# A minibinder interface on a green algal archease domain

The target is an archease domain-containing protein from Chlorophyta. Its site spans a helix with exposed aromatic and acidic side chains, a neighboring set of strands, and the surrounding loops. The binder is a 65-residue minibinder with three helices and a long C-terminal tail.

Target sequence: MRARRGVQYAYKDHTADIQIHAWGCDLAEAYAWAALAMFDYMTPLEDCARVRTTRFKEIRASGHDLDTLLFAFLDELLFTFHTEMLICTAVQVCEFNRDEWSIRAVVGGTTFVDGETRQGTEIKAITYSAMKIIERGEISKDDESTGVHRAELFVIVDI

Starting binder sequence: MSLSFEERRERYLKKFGERYNERQREQAKRDKKEQRRLRKILREGLKLGKVVEPPDFEIADEDEQ

In silico complex, binder last:
Amino acid sequence: MRARRGVQYAYKDHTADIQIHAWGCDLAEAYAWAALAMFDYMTPLEDCARVRTTRFKEIRASGHDLDTLLFAFLDELLFTFHTEMLICTAVQVCEFNRDEWSIRAVVGGTTFVDGETRQGTEIKAITYSAMKIIERGEISKDDESTGVHRAELFVIVDI
Amino acid sequence: MSLSFEERRERYLKKFGERYNERQREQAKRDKKEQRRLRKILREGLKLGKVVEPPDFEIADEDEQ
Repeated sequence: MRARRGVQYAYKDHTADIQIHAWGCDLAEAYAWAALAMFDYMTPLEDCARVRTTRFKEIRASGHDLDTLLFAFLDELLFTFHTEMLICTAVQVCEFNRDEWSIRAVVGGTTFVDGETRQGTEIKAITYSAMKIIERGEISKDDESTGVHRAELFVIVDI
Repeated sequence: MSLSFEERRERYLKKFGERYNERQREQAKRDKKEQRRLRKILREGLKLGKVVEPPDFEIADEDEQ
């Protein structure tokens, strides 16, 4: 059981961009954590987590493989942020379809209010640069305790 | 330094003008019924452990090394 305090993402510096590294027990969870990492970078979620989830949105995205699906999912959320001011603070992946390469998620969050919501760094775009998605079979408890995850991904976003 | 949020938003949307127009044509009305439906889905998912969210920030013990 994962600790209640942690998140399942980290950032790595990459020249003038930032690399999101996210992981989970399956790809749906890793994609969800990547989404939260993206929003945490743009507006620190610790501030948003103290505000009740007041907005909800169904997000649909599709691609033709795992890479294009990840791109489409994060890009749809980034676009939704800019068009509707939705800061995503919770993600439930309702369907992760490996036959059609589609994802359907219900996200919860709050509204960005200029002058009230703290701003982090702008993300201008999702990129395919150095994108990598790793999915493993069964792993042992020892592997999990040493940082080996069933699913993990790397994605660079343009800042 | 120093574009405001609205200036950054305008720059972003300008790059995607046709996509924005398509979104406006396709945008389902966000009404109370749809919000209530989605809230119920998310609440049920929370009970089942299907929702990913960051934890509340915890203040570590003062003795933490």

All structures and effects on binding described here come from computational prediction, not from laboratory measurement. Each mutant is compared with the parent sequence, meaning the best design so far, and replaces it only if predicted to be better.

## The binder helices and the start of the tail

The first mutant is K15→W + L38→F. Binder K15, in helix 1, only grazes target K124, while L38, in helix 3, rests on target F56, K57, E58 and V106. The modeled complex suggests that the pair loosens binding relative to the parent sequence. F38 keeps the leucine's partners, W15 finds no stable contact, and binder F5 loses target F81, M85 and F112. The added bulk may displace helix 1, though neither substitution is tested alone.

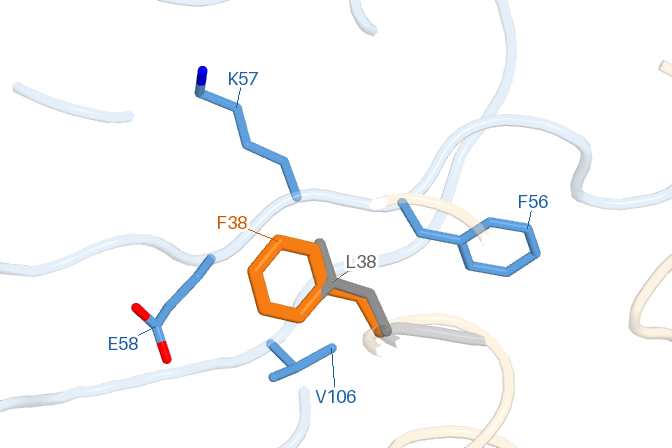
Binder L38→F beside target F56, K57, E58 and V106, with the old side chain gray, the new one orange and target residues blue. Throughout, dashed lines are the polar contacts of just the one model drawn; a bond that most other predictions lack is treated as absent in the text.

In R19→V + Q35→F, the helix 2 arginine starts out salt-bridged to target D75 and E76 and touching F79, while the helix 3 glutamine hydrogen-bonds to the backbone of target F56. Predicted binding trails that of the parent sequence. V19 makes no lasting contact, and F35 touches target F56 but has no side-chain hydrogen-bond donor. Binder R8 also loses its bonds to target Q119 and E122. Lost polar contacts are a plausible cause.

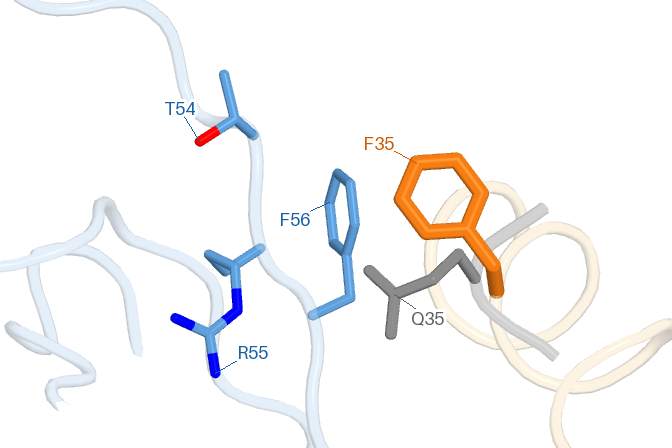
Binder Q35→F with target T54, R55 and F56.

R19→H changes only the arginine that meets target D75, E76 and F79. Its computed effect on binding is neutral. H19 disengages and binder R8 again loses its bonds to target Q119 and E122, while binder R8 and K15 gain hydrogen bonds to the target backbone. The R19 salt bridges therefore look replaceable, which suggests that the previous loss stems from Q35→F or from valine itself, a poor helix former.

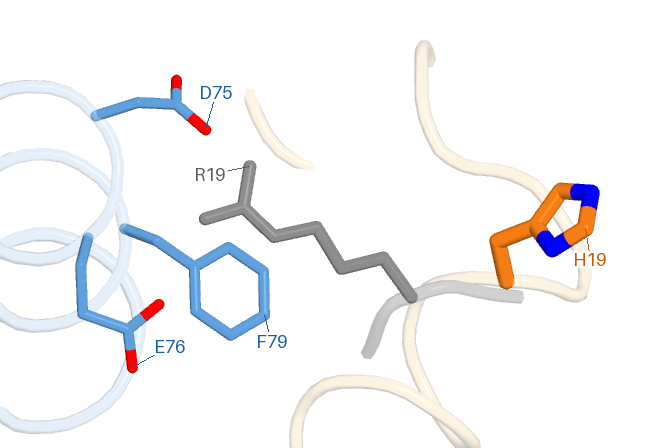
Binder R19→H with target D75, E76 and F79.

R23→H alters a helix 2 arginine that pairs with target E76 and E84 and touches F79, but lies near the positive charge of target K57. The model suggests that binding is essentially unchanged. H23 keeps the contact with target F79 and hydrogen-bonds to T83 and E84. These bonds, together with reduced repulsion, may offset the lost salt bridges.

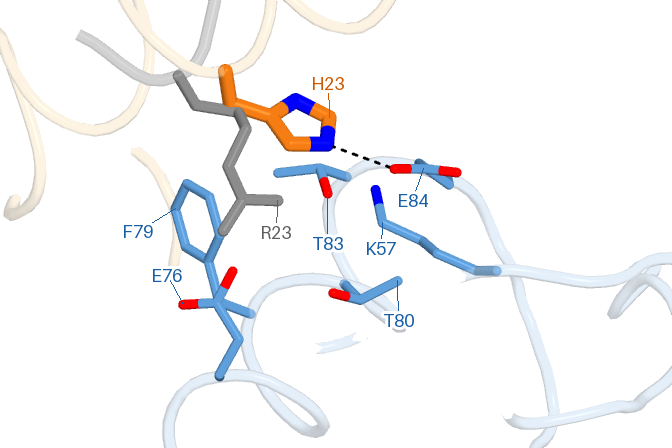
Binder R23→H with target K57, E76, F79, T83 and E84.

R8→S + L38→M replaces the helix 1 arginine bonded to target Q119 and E122, and the leucine lying across target F56, K57, E58 and V106. Predicted binding falls below that of the parent sequence. S8 hydrogen-bonds to target H82 and E122, and M38 keeps the leucine's neighbors. However, the salt bridge at position 8 disappears, as does the one from binder R37 to target E58. The new hydrogen bonds may not repay those losses.

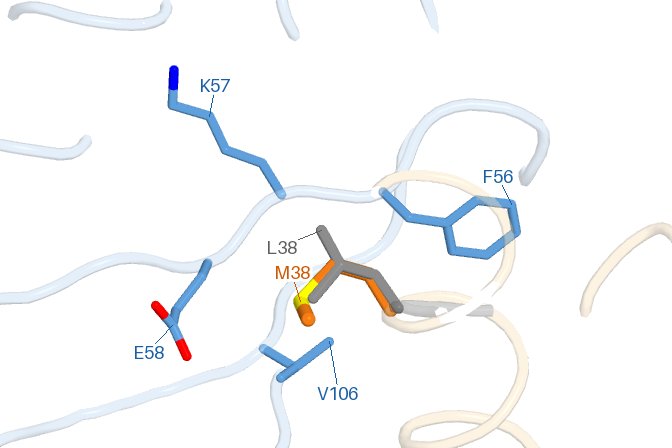
Binder L38→M with target F56, K57, E58 and V106.

R11→K + Y12→F falls in helix 1, where R11 sits near the like-charged target K124 and Y12 nestles among target L78, F79 and H82. The predicted effect is neutral. K11 has no persistent partner, and F12 retains the tyrosine's contacts. The ring at position 12 thus appears to matter more than its hydroxyl, as suits a largely nonpolar patch.

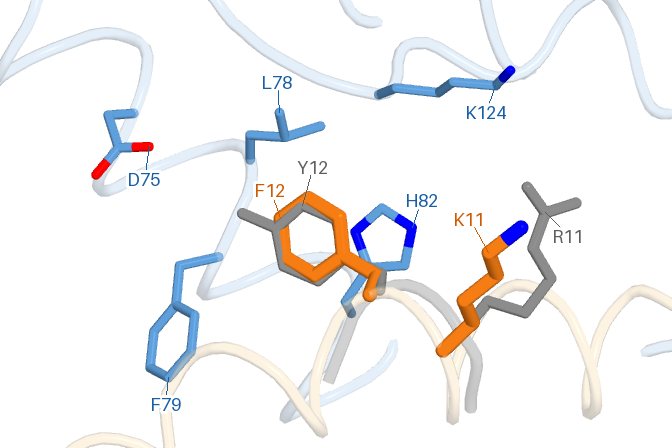
Binder R11→K + Y12→F with target D75, L78, F79, H82 and K124.

L42→Y + V51→A changes a helix 3 leucine against target F56 and V106, and a tail valine against target Q92. The modeled complex points to looser binding. Y42 keeps target F56 but trades V106 for A90, while A51 only brushes target V91 and Q92. The tyrosine may be too large for its site or the alanine too small, and this mutant cannot separate the two.

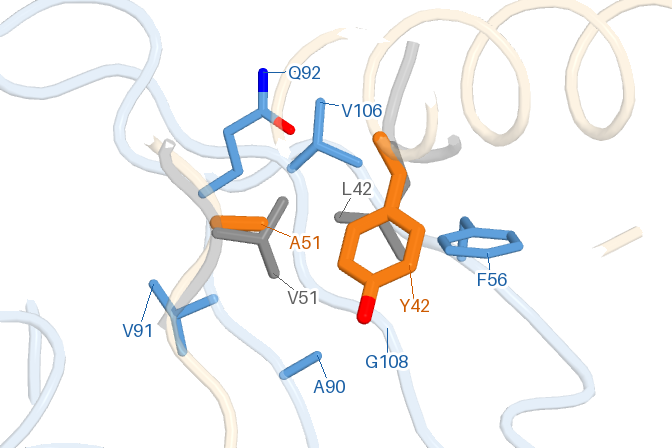
Binder L42→Y + V51→A with target F56, A90, V91, Q92 and V106.

F5→Y adds a hydroxyl to the helix 1 ring seated among target F81, M85, F112, D114 and Q119. This mutant is predicted to bind less well than the parent sequence. Y5 holds no steady contact, and binder R8 loses its hydrogen bond to target Q119. The mostly hydrophobic pocket probably lacks either the room or a bonding partner for a buried hydroxyl.

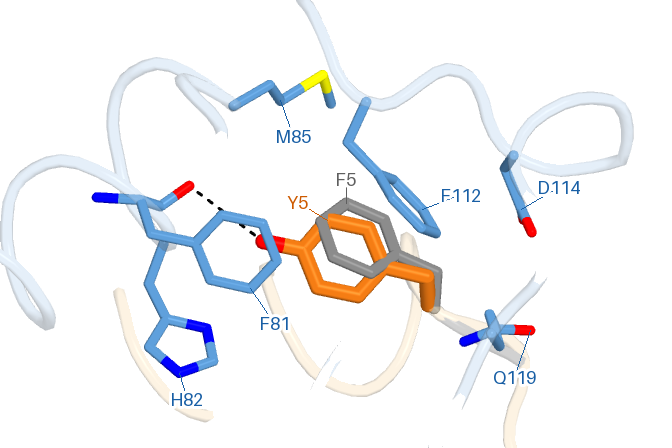
Binder F5→Y with target F81, M85, F112, D114 and Q119.

## The tail and the surface around target F79

P54→E + D56→G lies in the tail, where the proline touches target L45 and the aspartate skims target A49. The computed effect on binding is favorable, and this mutant becomes the parent sequence. E54 forms a salt bridge with target R4, hydrogen-bonds to the backbone of E46 and pairs backbone to backbone with T89, despite the nearby negative charge of target D40. G56 remains peripheral. Glutamate offers a charge and a backbone NH that proline lacks, which may explain the gain, although glycine's flexibility could also contribute.

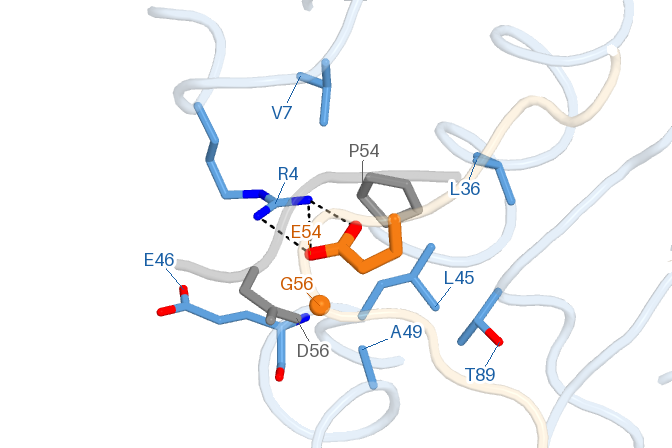
Binder P54→E + D56→G with target R4, L45, E46, A49 and T89.

R23→Y replaces an arginine that, in the new parent sequence, pairs with target E76 and leans on F79. The model indicates no real change in binding. Like histidine before it, tyrosine touches target F79 and hydrogen-bonds to T83 and E84. A polar ring here seems to be an even exchange for a salt bridge.

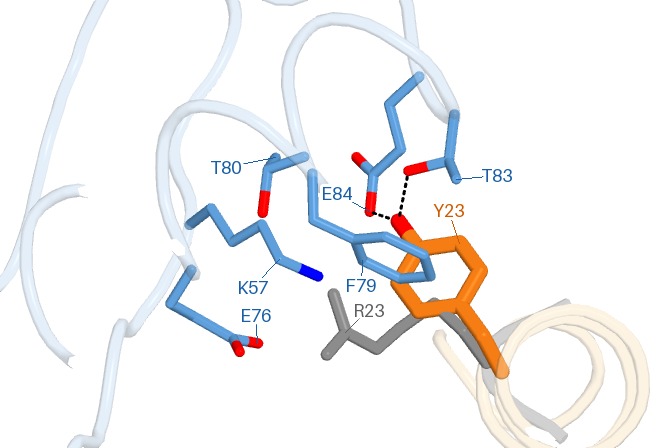
Binder R23→Y with target E76, F79, T83 and E84.

E53→I puts a hydrophobic side chain where a tail glutamate rests on target A90. Predicted binding resembles that of the parent sequence. I53 keeps that contact, so the charge appears unnecessary. Nearby changes may cancel out: binder E54 loses target E46, A49 and T89 but bonds to Y9, and binder F57 gains target L45 and V51.

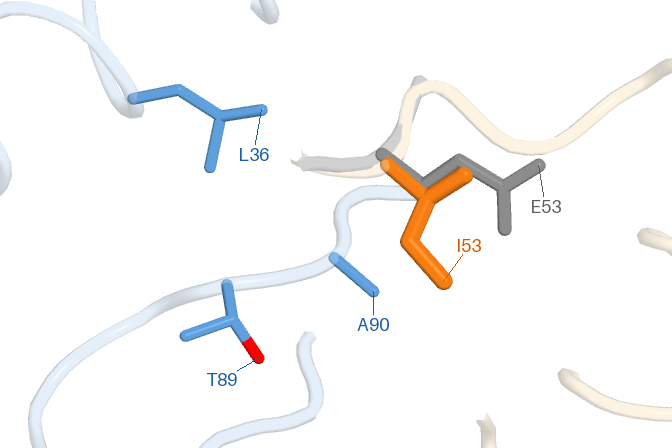
Binder E53→I with target L36, T89 and A90.

F16→A removes a helix 1 ring that lies against target F79. The predicted effect is favorable, and the substitution joins the parent sequence. A16 scarcely reaches F79, and binder K15 loses its hydrogen bond to the backbone of target K124, so the contacts do not explain the gain. Alanine may stabilize the helix or ease crowding among the binder side chains around F79.

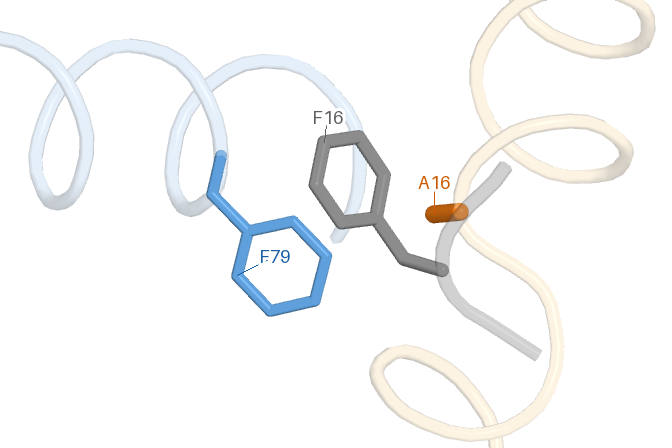
Binder F16→A with target F79.

## Helix 1 and outlying positions

R8→Q neutralizes the arginine salt-bridged to target E122. The modeled complex suggests that binding stays about the same. Q8 still touches target E122 and adds a hydrogen bond to Q119, which binder F5 now also contacts. A long, neutral, polar side chain seems able to stand in for the charged one.

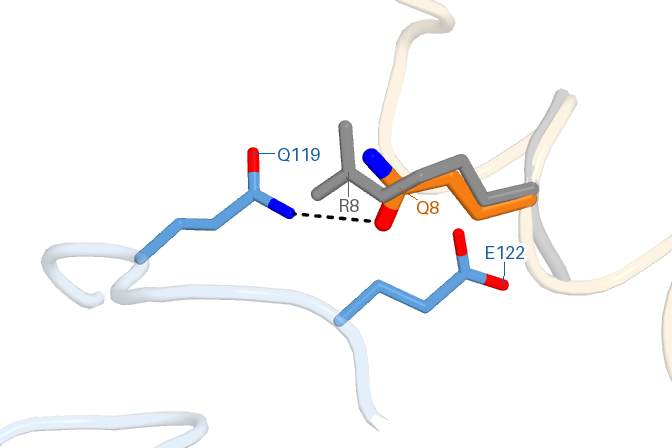
Binder R8→Q with target Q119 and E122.

In R9→F + G45→L, the helix 1 arginine initially hydrogen-bonds to the backbone of target H82 and T83 and lies along H82 and M85. The helix 3 glycine hardly meets target Q92. Predicted binding falls far behind that of the parent sequence. L45 settles against target Q92, but F9 has no stable partner, and binder F5 loses target F81, M85 and F112. The arginine's hydrogen bonds, which phenylalanine cannot supply, may hold this end of helix 1 in place.

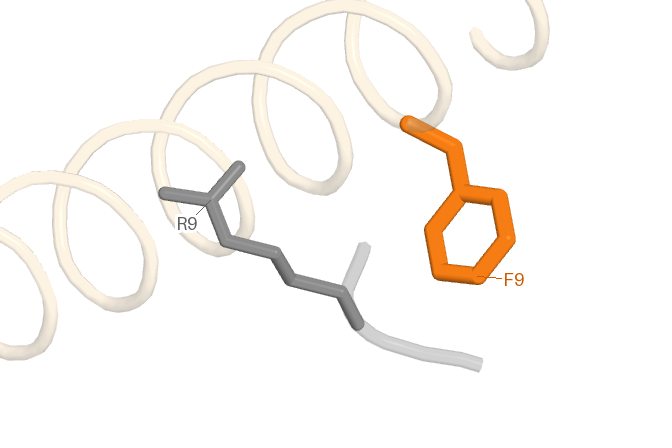
Binder R9→F, with the old binder laid onto the new pose and no target residue near enough to draw.

R9→Q + E53→I changes the same arginine at target H82, T83 and M85, along with the glutamate on target A90. The computed effect is strongly detrimental. I53 keeps its contact, whereas Q9 disengages and binder F5 again loses its hydrophobic partners. Since E53→I alone is neutral in an earlier parent sequence, R9→Q is the likely cause. Glutamine can donate hydrogen bonds, but it lacks arginine's reach and charge.

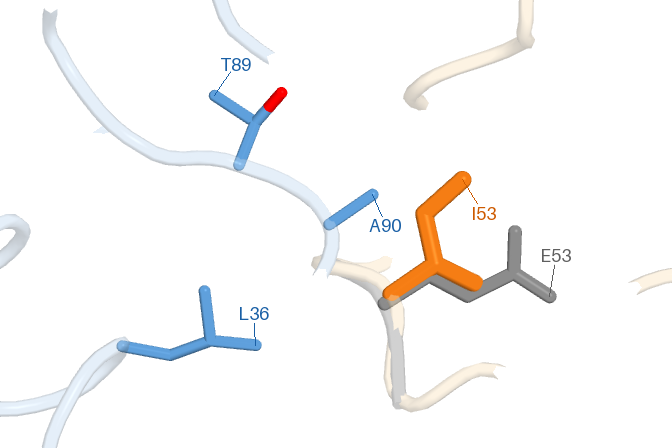
Binder E53→I beside target L36, T89 and A90.

L13→H + Q27→S alters a helix 1 leucine touching target H82 and a helix 2 glutamine hydrogen-bonded to target E84. The model suggests weaker binding than for the parent sequence. H13 makes no lasting contact, and the shorter S27 touches E84 without the bond. Binder R9 also stops resting on target H82, and binder Y12 on target L78, so a poorer seat on the target helix may be responsible.

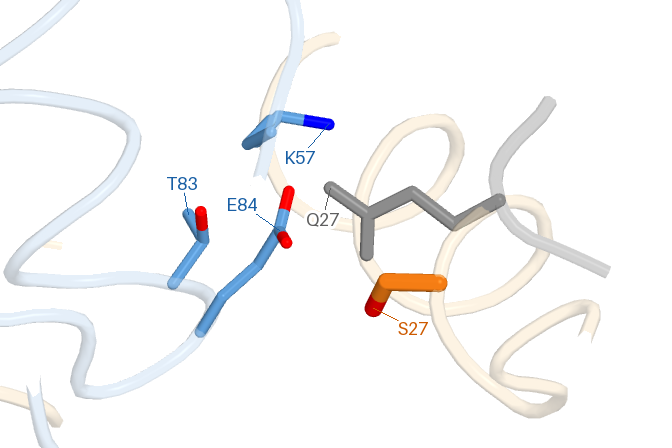
Binder Q27→S with target K57, T83 and E84.

F5→L + R30→L replaces the ring held by target F81, M85, F112 and D114, plus a loop arginine with no steady partner. Predicted binding trails that of the parent sequence. L5 reaches only target F112, and L30 stays unengaged. Leucine probably underfills the pocket, although an indirect effect from position 30 cannot be excluded.

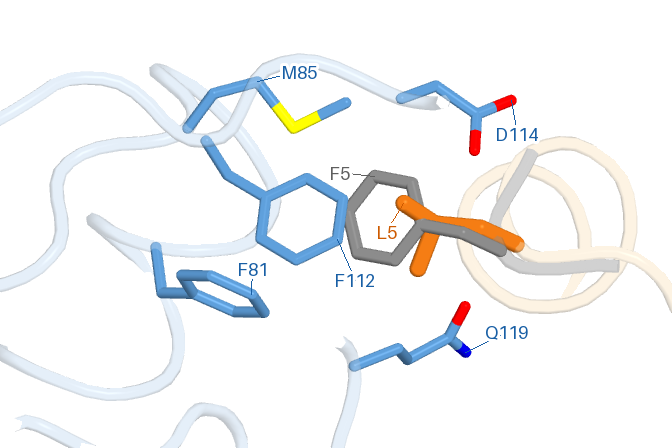
Binder F5→L with target F81, M85, F112, D114 and Q119.

S2→R adds a charge near the binder's N-terminus, where serine has no consistent contact with the target. The predicted effect is neutral. The arginine finds no partner either, so this position seems to lie outside the interface.

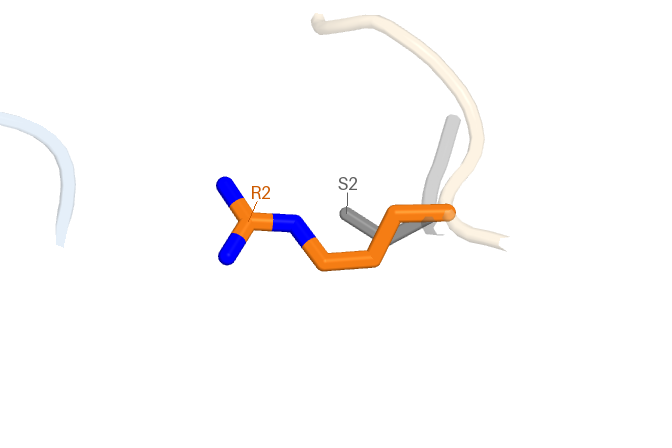
Binder S2→R, with no target residue near enough to draw.

## The whole interface

The best design carries F16→A + P54→E + D56→G. It is predicted to bind far better than the starting sequence, and its interface is modeled with confidence.

Final binder sequence: MSLSFEERRERYLKKAGERYNERQREQAKRDKKEQRRLRKILREGLKLGKVVEEPGFEIADEDEQ

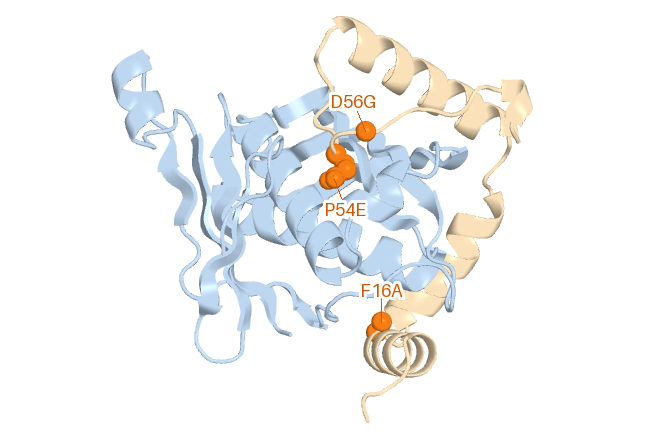
The final complex, with the target pale blue, the binder pale orange and side chains that differ from the start as orange spheres.

In helix 1, the predictions favor phenylalanine at binder position 5, in the pocket of target F81, M85 and F112, and arginine at 9, reaching the backbone of target H82 and T83. An aromatic ring suits position 12, while alanine is preferred to phenylalanine at 16. Some charged contacts are negotiable: binder position 8 accepts glutamine, 19 histidine, and 23 histidine or tyrosine.

On the target strands, the favored design keeps binder L38 and L42 over target F56 and V106, with binder Q35 bonded to the F56 backbone. Its tail pairs backbone to backbone with target V91, T89 and T53. Glutamate at binder position 54, introduced together with glycine at 56, reaches target R4, and the acidic binder residues E58, D61 and E64 meet target R52.

Above all, the predictions argue against replacing binder R9, and they also disfavor tyrosine at 5. Leucine at 5, larger rings at 35, 38 or 42, and changes to L13 or Q27 deserve caution too, though that evidence comes only from paired substitutions.